Sulfurtransferase complex subunit TusB and a nanobody, one variant at a time

The target is sulfurtransferase complex subunit TusB from an unclassified member of the Nitrospirota.

Target sequence: MRKVLYILSKGPAPLSDVLLPKEASPGKDISFLLIQDAVSLEQVPGAQTYALVDDVRARNVRTRFPTVSYRDMLRMIFDADAVIAL

Starting nanobody design, with both chains numbered sequentially: QVQLQESGGGLVQAGGSLRLSCAASGTIDRVDVFGWYRQAPGKEREFVATIDLGRSTDYADSVKGRFTISRDNAKNTVYLQMNSLKPEDTAVYYCAVLLFSGTISLYWGQGTQVTVSS

The predicted pose of the binder on its target:
């Protein structure tokens, strides 16, 4: 099982990009991590989406996604077989 | 462009110690996070330890108390002091670096073999 991590840092406009996976990919475990301005996003394609708590707090926003600590974010990045930063 | 050079691997008896080093070179200002991962034959790559620029550390439960990660920022080098080694620590150890420079860049070393004999 290959772990693929998408890191989104920008606000709502970038999600119109067709580069994001819209369907489950066999043999891949796909996760999204929202950082910086992307923590305000409400719609993300995919089931496994997390927001960096530091950025949620810094921007005083609410998120419907589970949050992760900075420590968790680093673990996610290093554990991934591929990291795609958008 | 970043290149990573691991060193310090080898053969050691159970209960022994080794110190791994990984030097980052190339077009870099600084390394934000260093990491160590390991992979035993036929197994998936396993997290070992990380250290960030502020020297906050994290360890896998299996190595906590026995391994110590440290960094020398002047040399862009990370170290892994491995004490009380066990045969199950036998693996190829990979150094990794993470740069935060407008985006996120991750680089992996080629690995160094550690073999712990009983």
């Amino acid at each position: 099982m290959r772990k693929v991590l998408y890191i989104l840092s920008k606000g709502p406009a970038p999600l119109s990009d067709v580069l994001l996976p819209k369907e489950a990919s066999p043999g891949k475990d796909i996760s999204f991590l929202l950082i910086q301005d992307a923590v305000s996003l409400e719609q993300v394609p995919g089931a496994q989406t997390y927001a960096l708590v530091d950025d949620v707090r810094a921007r005083n926003v609410r998120t419907r996604f589970p949050t992760v600590s900075y420590r968790d974010m680093l673990r996610m990045i290093f554990d991934a077989d591929a990291v795609i930063a958008l | 462009q970043v290149q990573l050079q691991e060193s310090g691997g080898g053969l050691v008896q159970a209960g022994g110690s080794l110190r791994l080093s990984c030097a980052a070179s190339g077009t870099i200002d600084r390394v934000d996070v260093f990491g160590w991962y390991r992979q035993a034959p036929g197994k998936e790559r396993e997290f070992v330890a990380t250290i960030d620029l502020g020297r906050s550390t994290d360890y896998a439960d299996s190595v906590k108390g026995r391994f110590t990660i440290s960094r020398d920022n002047a040399k862009n080098t990370v170290y892994l002091q491995m004490n009380s080694l066990k045969p199950e620590d036998t693996a190829v150890y990979y150094c990794a670096v993470l740069l935060f420079s407008g985006t996120i860049s991750l680089y992996w070393g080629q690995g160094t073999q550690v073999t712990v004999s009983s």

Every structure and every effect described here was computed by a structure prediction model that scored the interface, and none has been confirmed by experiment.

1. The first variant combined three mutations: V33W in CDR1, D52F in CDR2 and L106E in CDR3. It brought a large predicted loss, so the starting design remained the best design so far. In that design, the binder's Val33 rested against the target's Leu74 and Phe78, Asp52 only grazed Tyr70, and Leu106 covered Phe78. The model gave no trustworthy placement for the variant, so its new contacts cannot be read. A charged Glu106 is a plausible mismatch for the greasy Phe78, but the three effects cannot be separated.

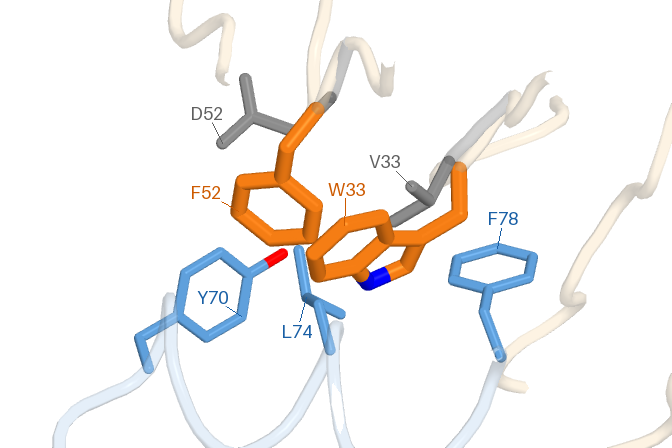
V33W and D52F near the target's Tyr70, Leu74 and Phe78 (blue), with the old side chains in gray and the new ones in orange, laid onto the earlier design's pose. Throughout, dashed lines are the polar contacts of just the one model drawn; some don't hold up in repeat predictions, and the text doesn't count them.

2. The next variant carried I104Y alone, in CDR3. The result was a large predicted loss, and the mutation was dropped. Ile104 had packed against the target's Ile7, and the model could not settle on a reliable pose once tyrosine took its place. Tyrosine is larger and carries a polar hydroxyl, so it may not have been accommodated in this setting.

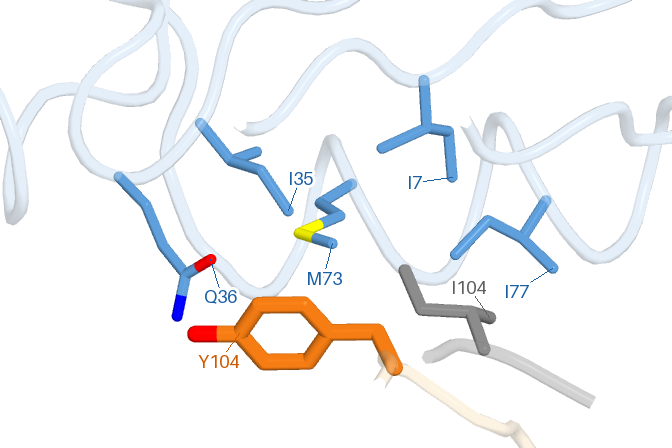
I104Y, with the target's Ile7, Ile35, Gln36, Met73 and Ile77.

3. V33M, D52L and D58I were then made together, the first in CDR1 and the other two in CDR2. A large predicted loss followed, and none was kept. Val33 and Asp52 had the contacts described above, while the binder's Asp58 formed a salt bridge with the target's Arg71 and Arg75. No dependable pose came back. Isoleucine has no charge to pair with those arginines, which may be part of the reason, though the other two mutations may have contributed.

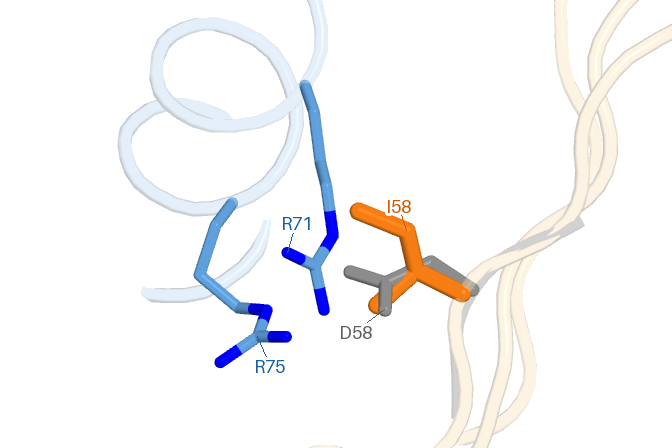
D58I beside the target's Arg71 and Arg75, laid onto the earlier design's pose.

4. Position 104 was changed again, this time by I104E alone. This too gave a large predicted loss, and the best design so far kept its isoleucine. Ile104 had sat against the target's Ile7, and the glutamate variant had no pose the model could stand behind. A negative charge is poorly suited to a greasy neighbor, which probably counted against it.

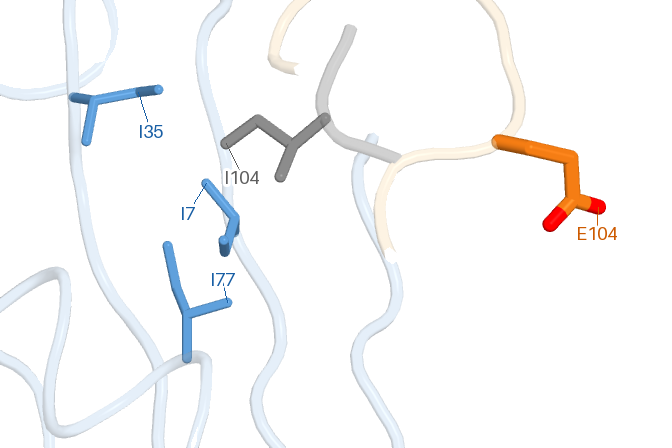
I104E near the target's Ile7, Ile35 and Ile77, laid onto the earlier design's pose.

5. V97Q, a single mutation in CDR3, came next. It produced a clear predicted loss and was not carried forward. Val97 had made only marginal contact with the target's Phe78, and the placement of Gln97 was too uncertain to interpret. So slight a contact does not explain the result.

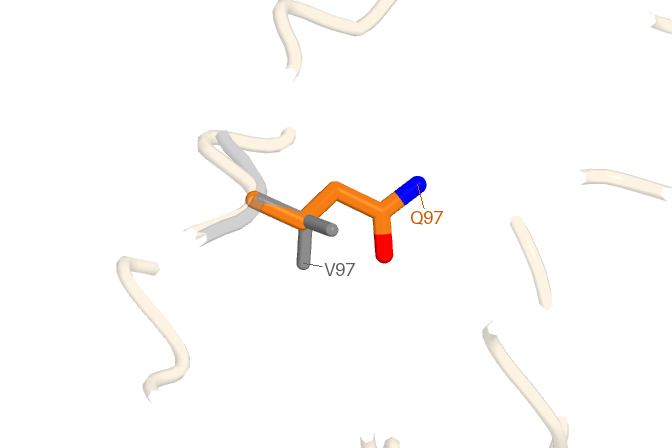
V97Q, laid onto the earlier design's pose, with no target residue close enough to be drawn.

6. Three CDR3 mutations were combined in the following variant: L98F, F100W and T103I. Together they caused a large predicted loss, and all three were discarded. Leu98 had packed on the target's Ile77 and Phe78, Phe100 had skimmed Tyr70, Met73 and Leu74, and Thr103 had skimmed Ala85. No pose was firm enough to show what replaced these contacts. Each new side chain is bulkier than the old one, so crowding is a possible cause, but the blame cannot be divided.

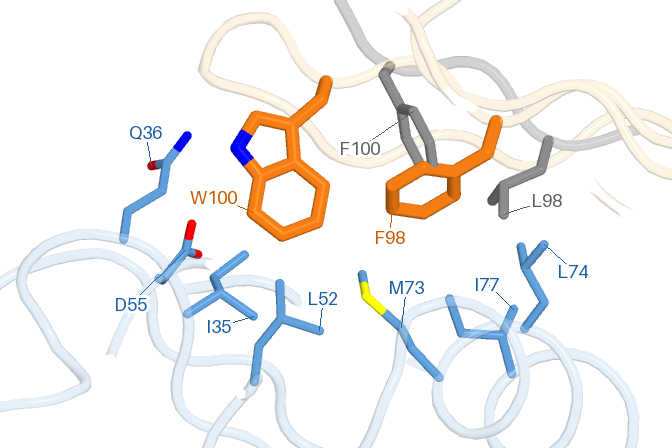
F100W and L98F, with the target's Ile35, Gln36, Leu52, Asp55, Met73, Leu74 and Ile77.

7. D52I tested CDR2 position 52 by itself. It gave a clear predicted loss, so aspartate stayed. Asp52 had only a slight contact with the target's Tyr70, and the isoleucine variant had no confidently modelled position. The old contact explains little, but the loss of a polar, charged side chain may have mattered.

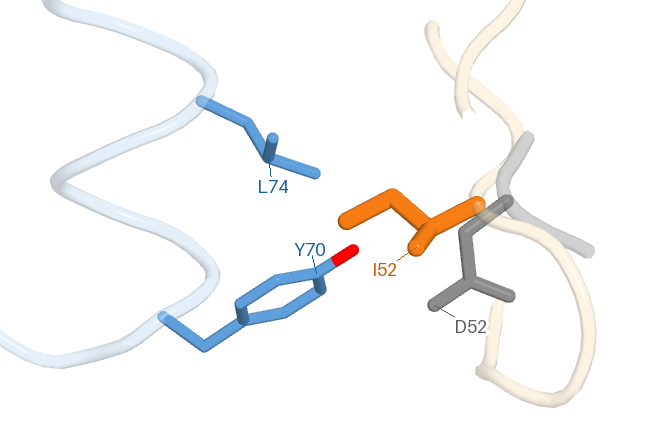
D52I near the target's Tyr70 and Leu74, laid onto the earlier design's pose.

8. T50W, also in CDR2, was made alone. It led to no real predicted change, and the best design so far kept Thr50. The threonine had rested on the target's Phe78. Trp50 reached Arg71 and Leu74 as well as Phe78, while the binder's Asp58 lost its packing on Arg71. The wider reach of the large ring may have been offset by that loss.

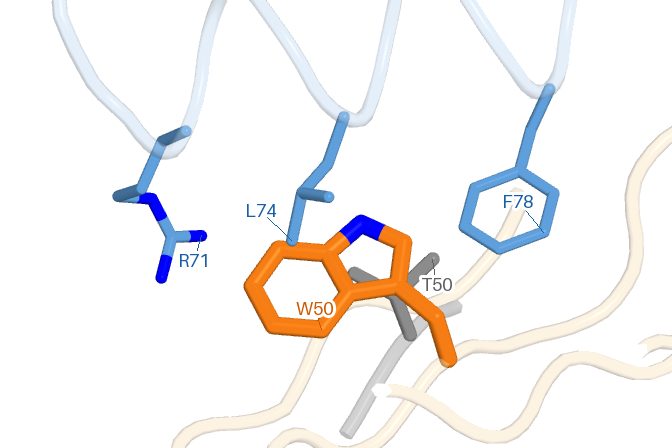
T50W, with the target's Arg71, Leu74 and Phe78.

9. A96Y put tyrosine at a CDR3 position that had held alanine. The change brought a large predicted loss and went no further. Ala96 had packed against the target's Phe78, and the model offered no convincing pose for its replacement. Tyrosine is far larger than alanine, so it may simply have been too big for the space.

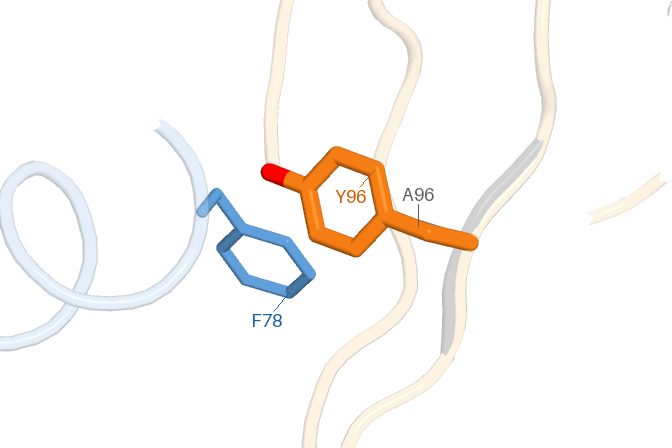
A96Y beside the target's Phe78, laid onto the earlier design's pose.

10. L106W replaced leucine with tryptophan near the end of CDR3. It gave a clear predicted gain and became the best design so far. Leu106 had covered the target's Phe78, whereas Trp106 packed on Ile77 and Val83, and the whole pose shifted. Val33 moved from Leu74 and Phe78 to Tyr70. The side chain of the binder's Tyr37 lost its hydrogen bond to Asp79, but gained one to the backbone of Arg71, along with packing on Leu74. A large aromatic ring probably suits this greasy patch better than leucine does.

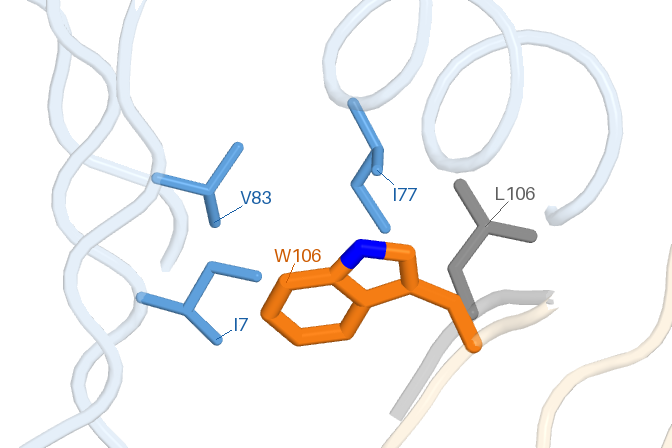
L106W, with the target's Ile7, Ile77 and Val83 and the old binder laid onto the new pose.

11. W106P then altered the same position. It resulted in a clear predicted loss, so Trp106 was retained. Pro106 touched the target's Ile77 and Phe78 but no longer Val83, and the pose shifted again. Val33 regained Leu74 and gave up Tyr70, Phe47 packed on Arg75, and Asp58 packed on Arg71. Tyr37 lost both its hydrogen bond to the Arg71 backbone and its packing on Leu74. Proline is smaller and has no aromatic ring, which may account for the weaker result.

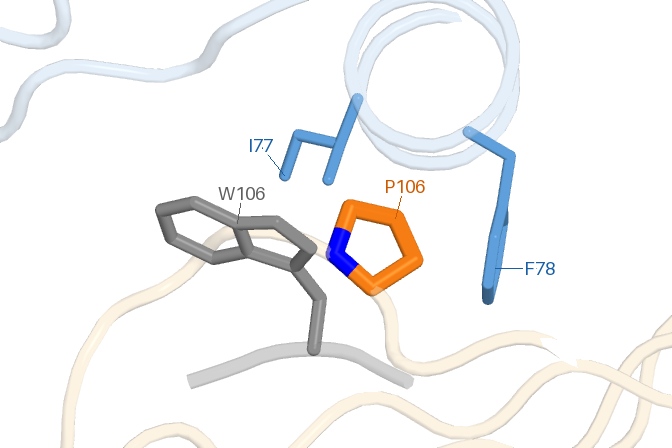
W106P, with the target's Ile77 and Phe78 and the old binder laid onto the new pose.

12. L98V, I104E and W106L were introduced together in CDR3. The outcome was a large predicted loss, and the best design so far was unchanged. In its shifted pose, Leu98 packed on the target's Met73 and Leu74, Ile104 on Ile35 and Met73, and Trp106 on Ile77 and Val83. What replaced these contacts could not be modelled with confidence. Glu104 would again set a charge among greasy side chains, a likely handicap, but its share cannot be separated from the others.

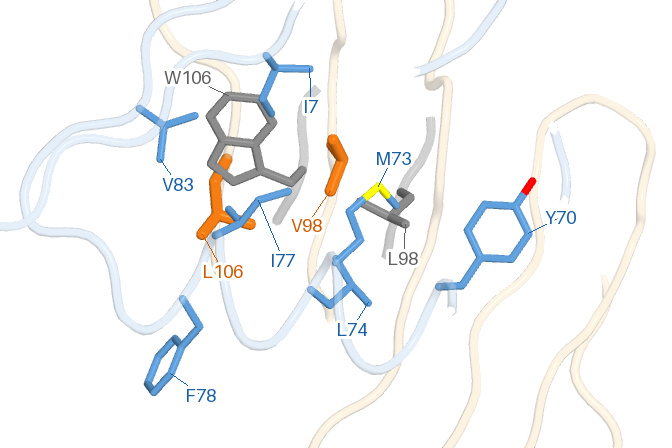
L98V and W106L, with the target's Ile7, Tyr70, Met73, Leu74, Ile77, Phe78 and Val83.

13. D52G and Y59V in CDR2 were joined by F100T in CDR3. This variant showed a large predicted loss, and nothing was kept from it. Asp52 had packed on the target's Tyr70 despite lying near the like-charged Asp54, whereas Gly52 scarcely met Tyr70. Tyr59 had brushed Arg71, and Val59 had no steady contact. Phe100 had packed on Tyr70, while Thr100 made a backbone hydrogen bond to Gln36. Elsewhere, Asp58 gained packing on Arg71, Tyr37 lost its hydrogen bond to the Arg71 backbone, and Ala96 lost Leu74. All three new side chains are smaller, so lost contact surface is a reasonable joint explanation.

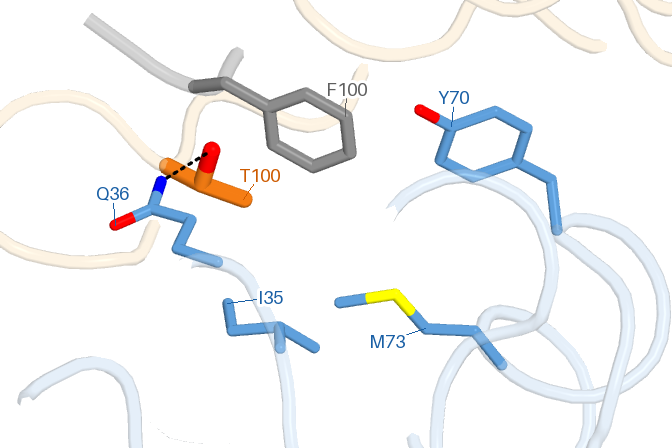
F100T, with the target's Ile35, Gln36, Tyr70 and Met73.

14. I104Y was tried once more, now beside Trp106. Again there was a large predicted loss, and Ile104 stayed. The isoleucine had packed on the target's Ile35 and Met73, and no pose for Tyr104 could be trusted. The larger, more polar side chain may still have lacked a suitable space.

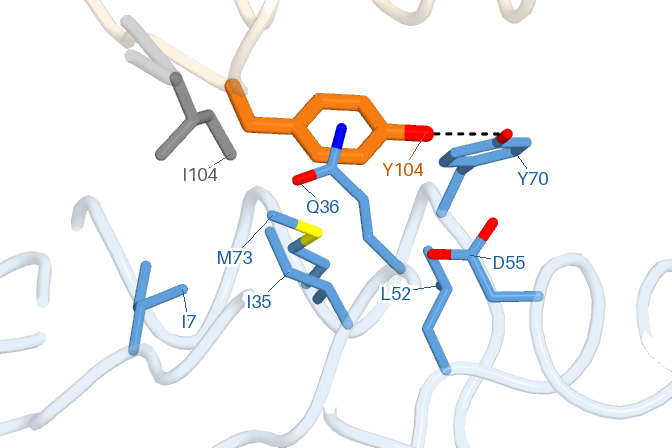
I104Y in the design with Trp106, with the target's Ile7, Ile35, Gln36, Leu52, Asp55, Tyr70 and Met73.

15. D52F, D58L and Y59M changed three CDR2 positions at once. They brought a large predicted loss, and all were set aside. Asp52 had packed on the target's Tyr70, Asp58 had lightly touched Ser69 and Arg71, and Tyr59 had lightly touched Arg71. The variant's own contacts were too uncertain to read. Removing Asp58 takes a negative charge away from the positive Arg71, which may have contributed, though the mutations cannot be told apart.

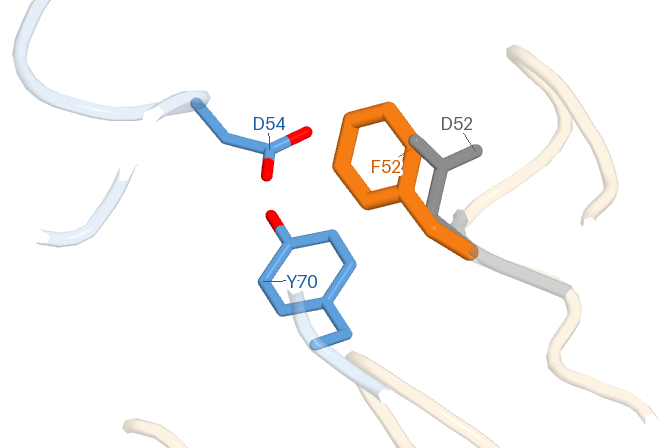
D52F near the target's Asp54 and Tyr70, laid onto the earlier design's pose.

16. Y59L was made alone in CDR2. It yielded a clear predicted gain and became the best design so far, now carrying Leu59 and Trp106. Tyr59 had barely met the target's Arg71, whereas Leu59 formed a hydrogen bond to Arg71 through its backbone. Because the leucine side chain does not make that bond, the contacts leave its own role unexplained.

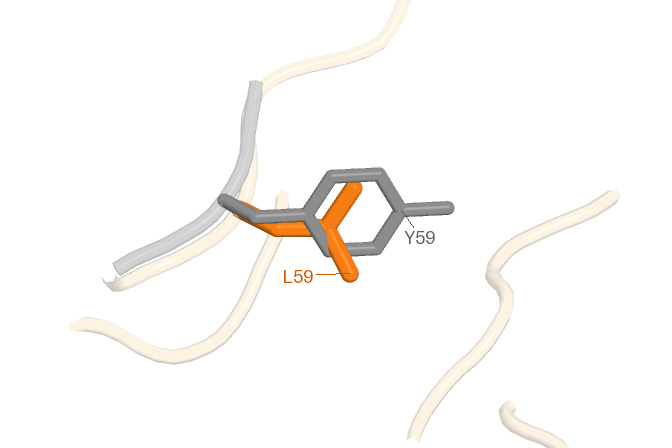
Y59L, with no target residue close enough to be drawn.

17. I104Y returned as a single mutation, this time beside Leu59 and Trp106. It gave a large predicted loss and was rejected. Ile104 had packed on the target's Ile7, Ile35 and Met73, and the tyrosine variant again lacked a credible pose. Size and polarity remain the plainest possible reasons in this setting.

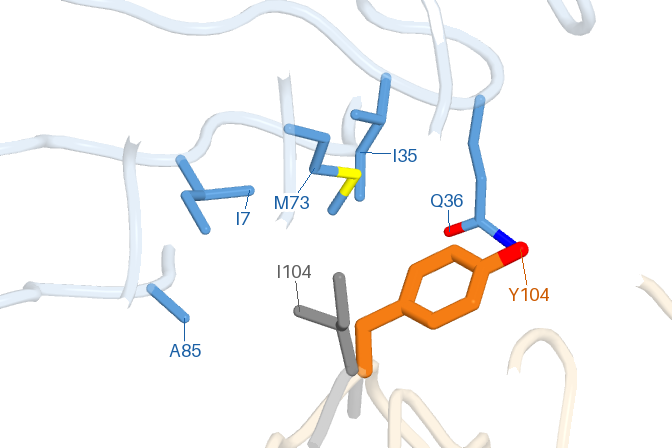
I104Y in the design with Leu59 and Trp106, with the target's Ile7, Ile35, Gln36, Met73 and Ala85.

18. A96I, I104Y and W106H were made together in CDR3. They produced a clear predicted gain, and all three were carried forward in the new best design so far. Ala96 had packed on the target's Leu74, and Ile96 added Phe78. Tyr104 kept Ile7, Ile35 and Met73 and added Ala85, while His106 held the same Ile77 and Val83 as Trp106. Phe47 gained Leu74. Phe100 gained packing on Ile35 and Gln36 but lost its backbone hydrogen bond to Gln36, and Tyr37 lost its bond to the Arg71 backbone. Since I104Y alone had failed in the same design, Tyr104 probably depends on at least one of its companions, perhaps because they change the space around it.

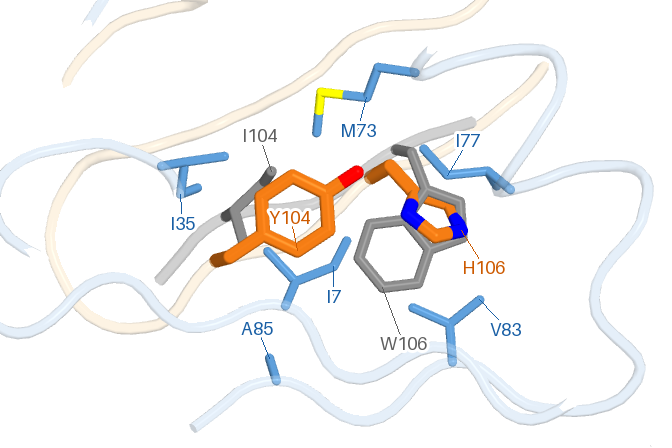
I104Y and W106H, with the target's Ile7, Ile35, Met73, Ile77, Val83 and Ala85.

19. H106L put leucine back at position 106. The effect was a large predicted loss, so His106 was kept. Histidine had packed on the target's Ile77 and Val83, whereas Leu106 turned to Leu74 and Phe78. Phe100 regained its backbone hydrogen bond to Gln36, and Thr103 packed on Ser9 and Leu86. Against that, Arg45 lost Phe78, Phe47 lost Leu74, and Leu59 lost its backbone hydrogen bond to Arg71. The missing aromatic ring is a likely reason, in keeping with the earlier change from leucine to tryptophan.

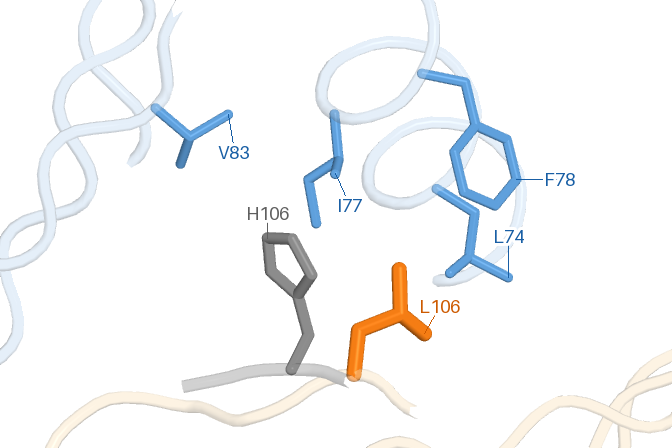
H106L, with the target's Leu74, Ile77, Phe78 and Val83.

The best design overall was therefore the one carrying Y59L, A96I, I104Y and L106H relative to the start, with a large predicted gain over it.

Final design sequence: QVQLQESGGGLVQAGGSLRLSCAASGTIDRVDVFGWYRQAPGKEREFVATIDLGRSTDLADSVKGRFTISRDNAKNTVYLQMNSLKPEDTAVYYCIVLLFSGTYSHYWGQGTQVTVSS

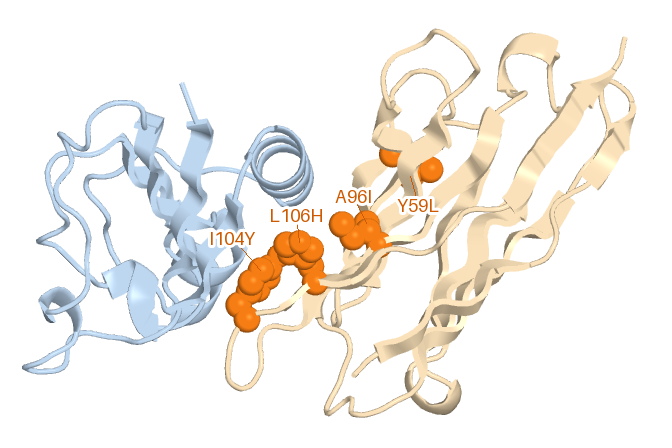
The whole final complex, with the target in pale blue, the binder in pale orange, and the side chains that differ from the start as orange spheres.

What this target wants from a binder, as far as the predictions show, is a largely greasy CDR3 with acidic support from CDR2. Position 106 favors an aromatic side chain against the target's Ile77 and Val83: tryptophan beat leucine and proline, and histidine beat leucine. Position 104 lies among Ile7, Ile35, Met73 and Ala85. Tyrosine was favored there only alongside Ile96 and His106, and glutamate is best avoided. Position 96 faces Leu74 and Phe78. Isoleucine was accepted there as part of a combination, while tyrosine in place of alanine was not.

In CDR2, the predictions favor keeping Asp52, since isoleucine alone was worse and every other replacement lost in company. Asp58, which forms a salt bridge with Arg71 in the final model, also looks worth keeping, although it was never tested alone. Leucine is favored at position 59, for reasons the contacts leave open. Position 50 appears tolerant, since tryptophan there changed little.

Val97 is better kept than replaced by glutamine. Val33, Leu98, Phe100 and Thr103 were changed only in losing combinations, so keeping them is the cautious choice rather than a proven need. The broader lesson is that a mutation's predicted value depends on its neighbors, so one that fails alone may deserve another trial when the residues around it change.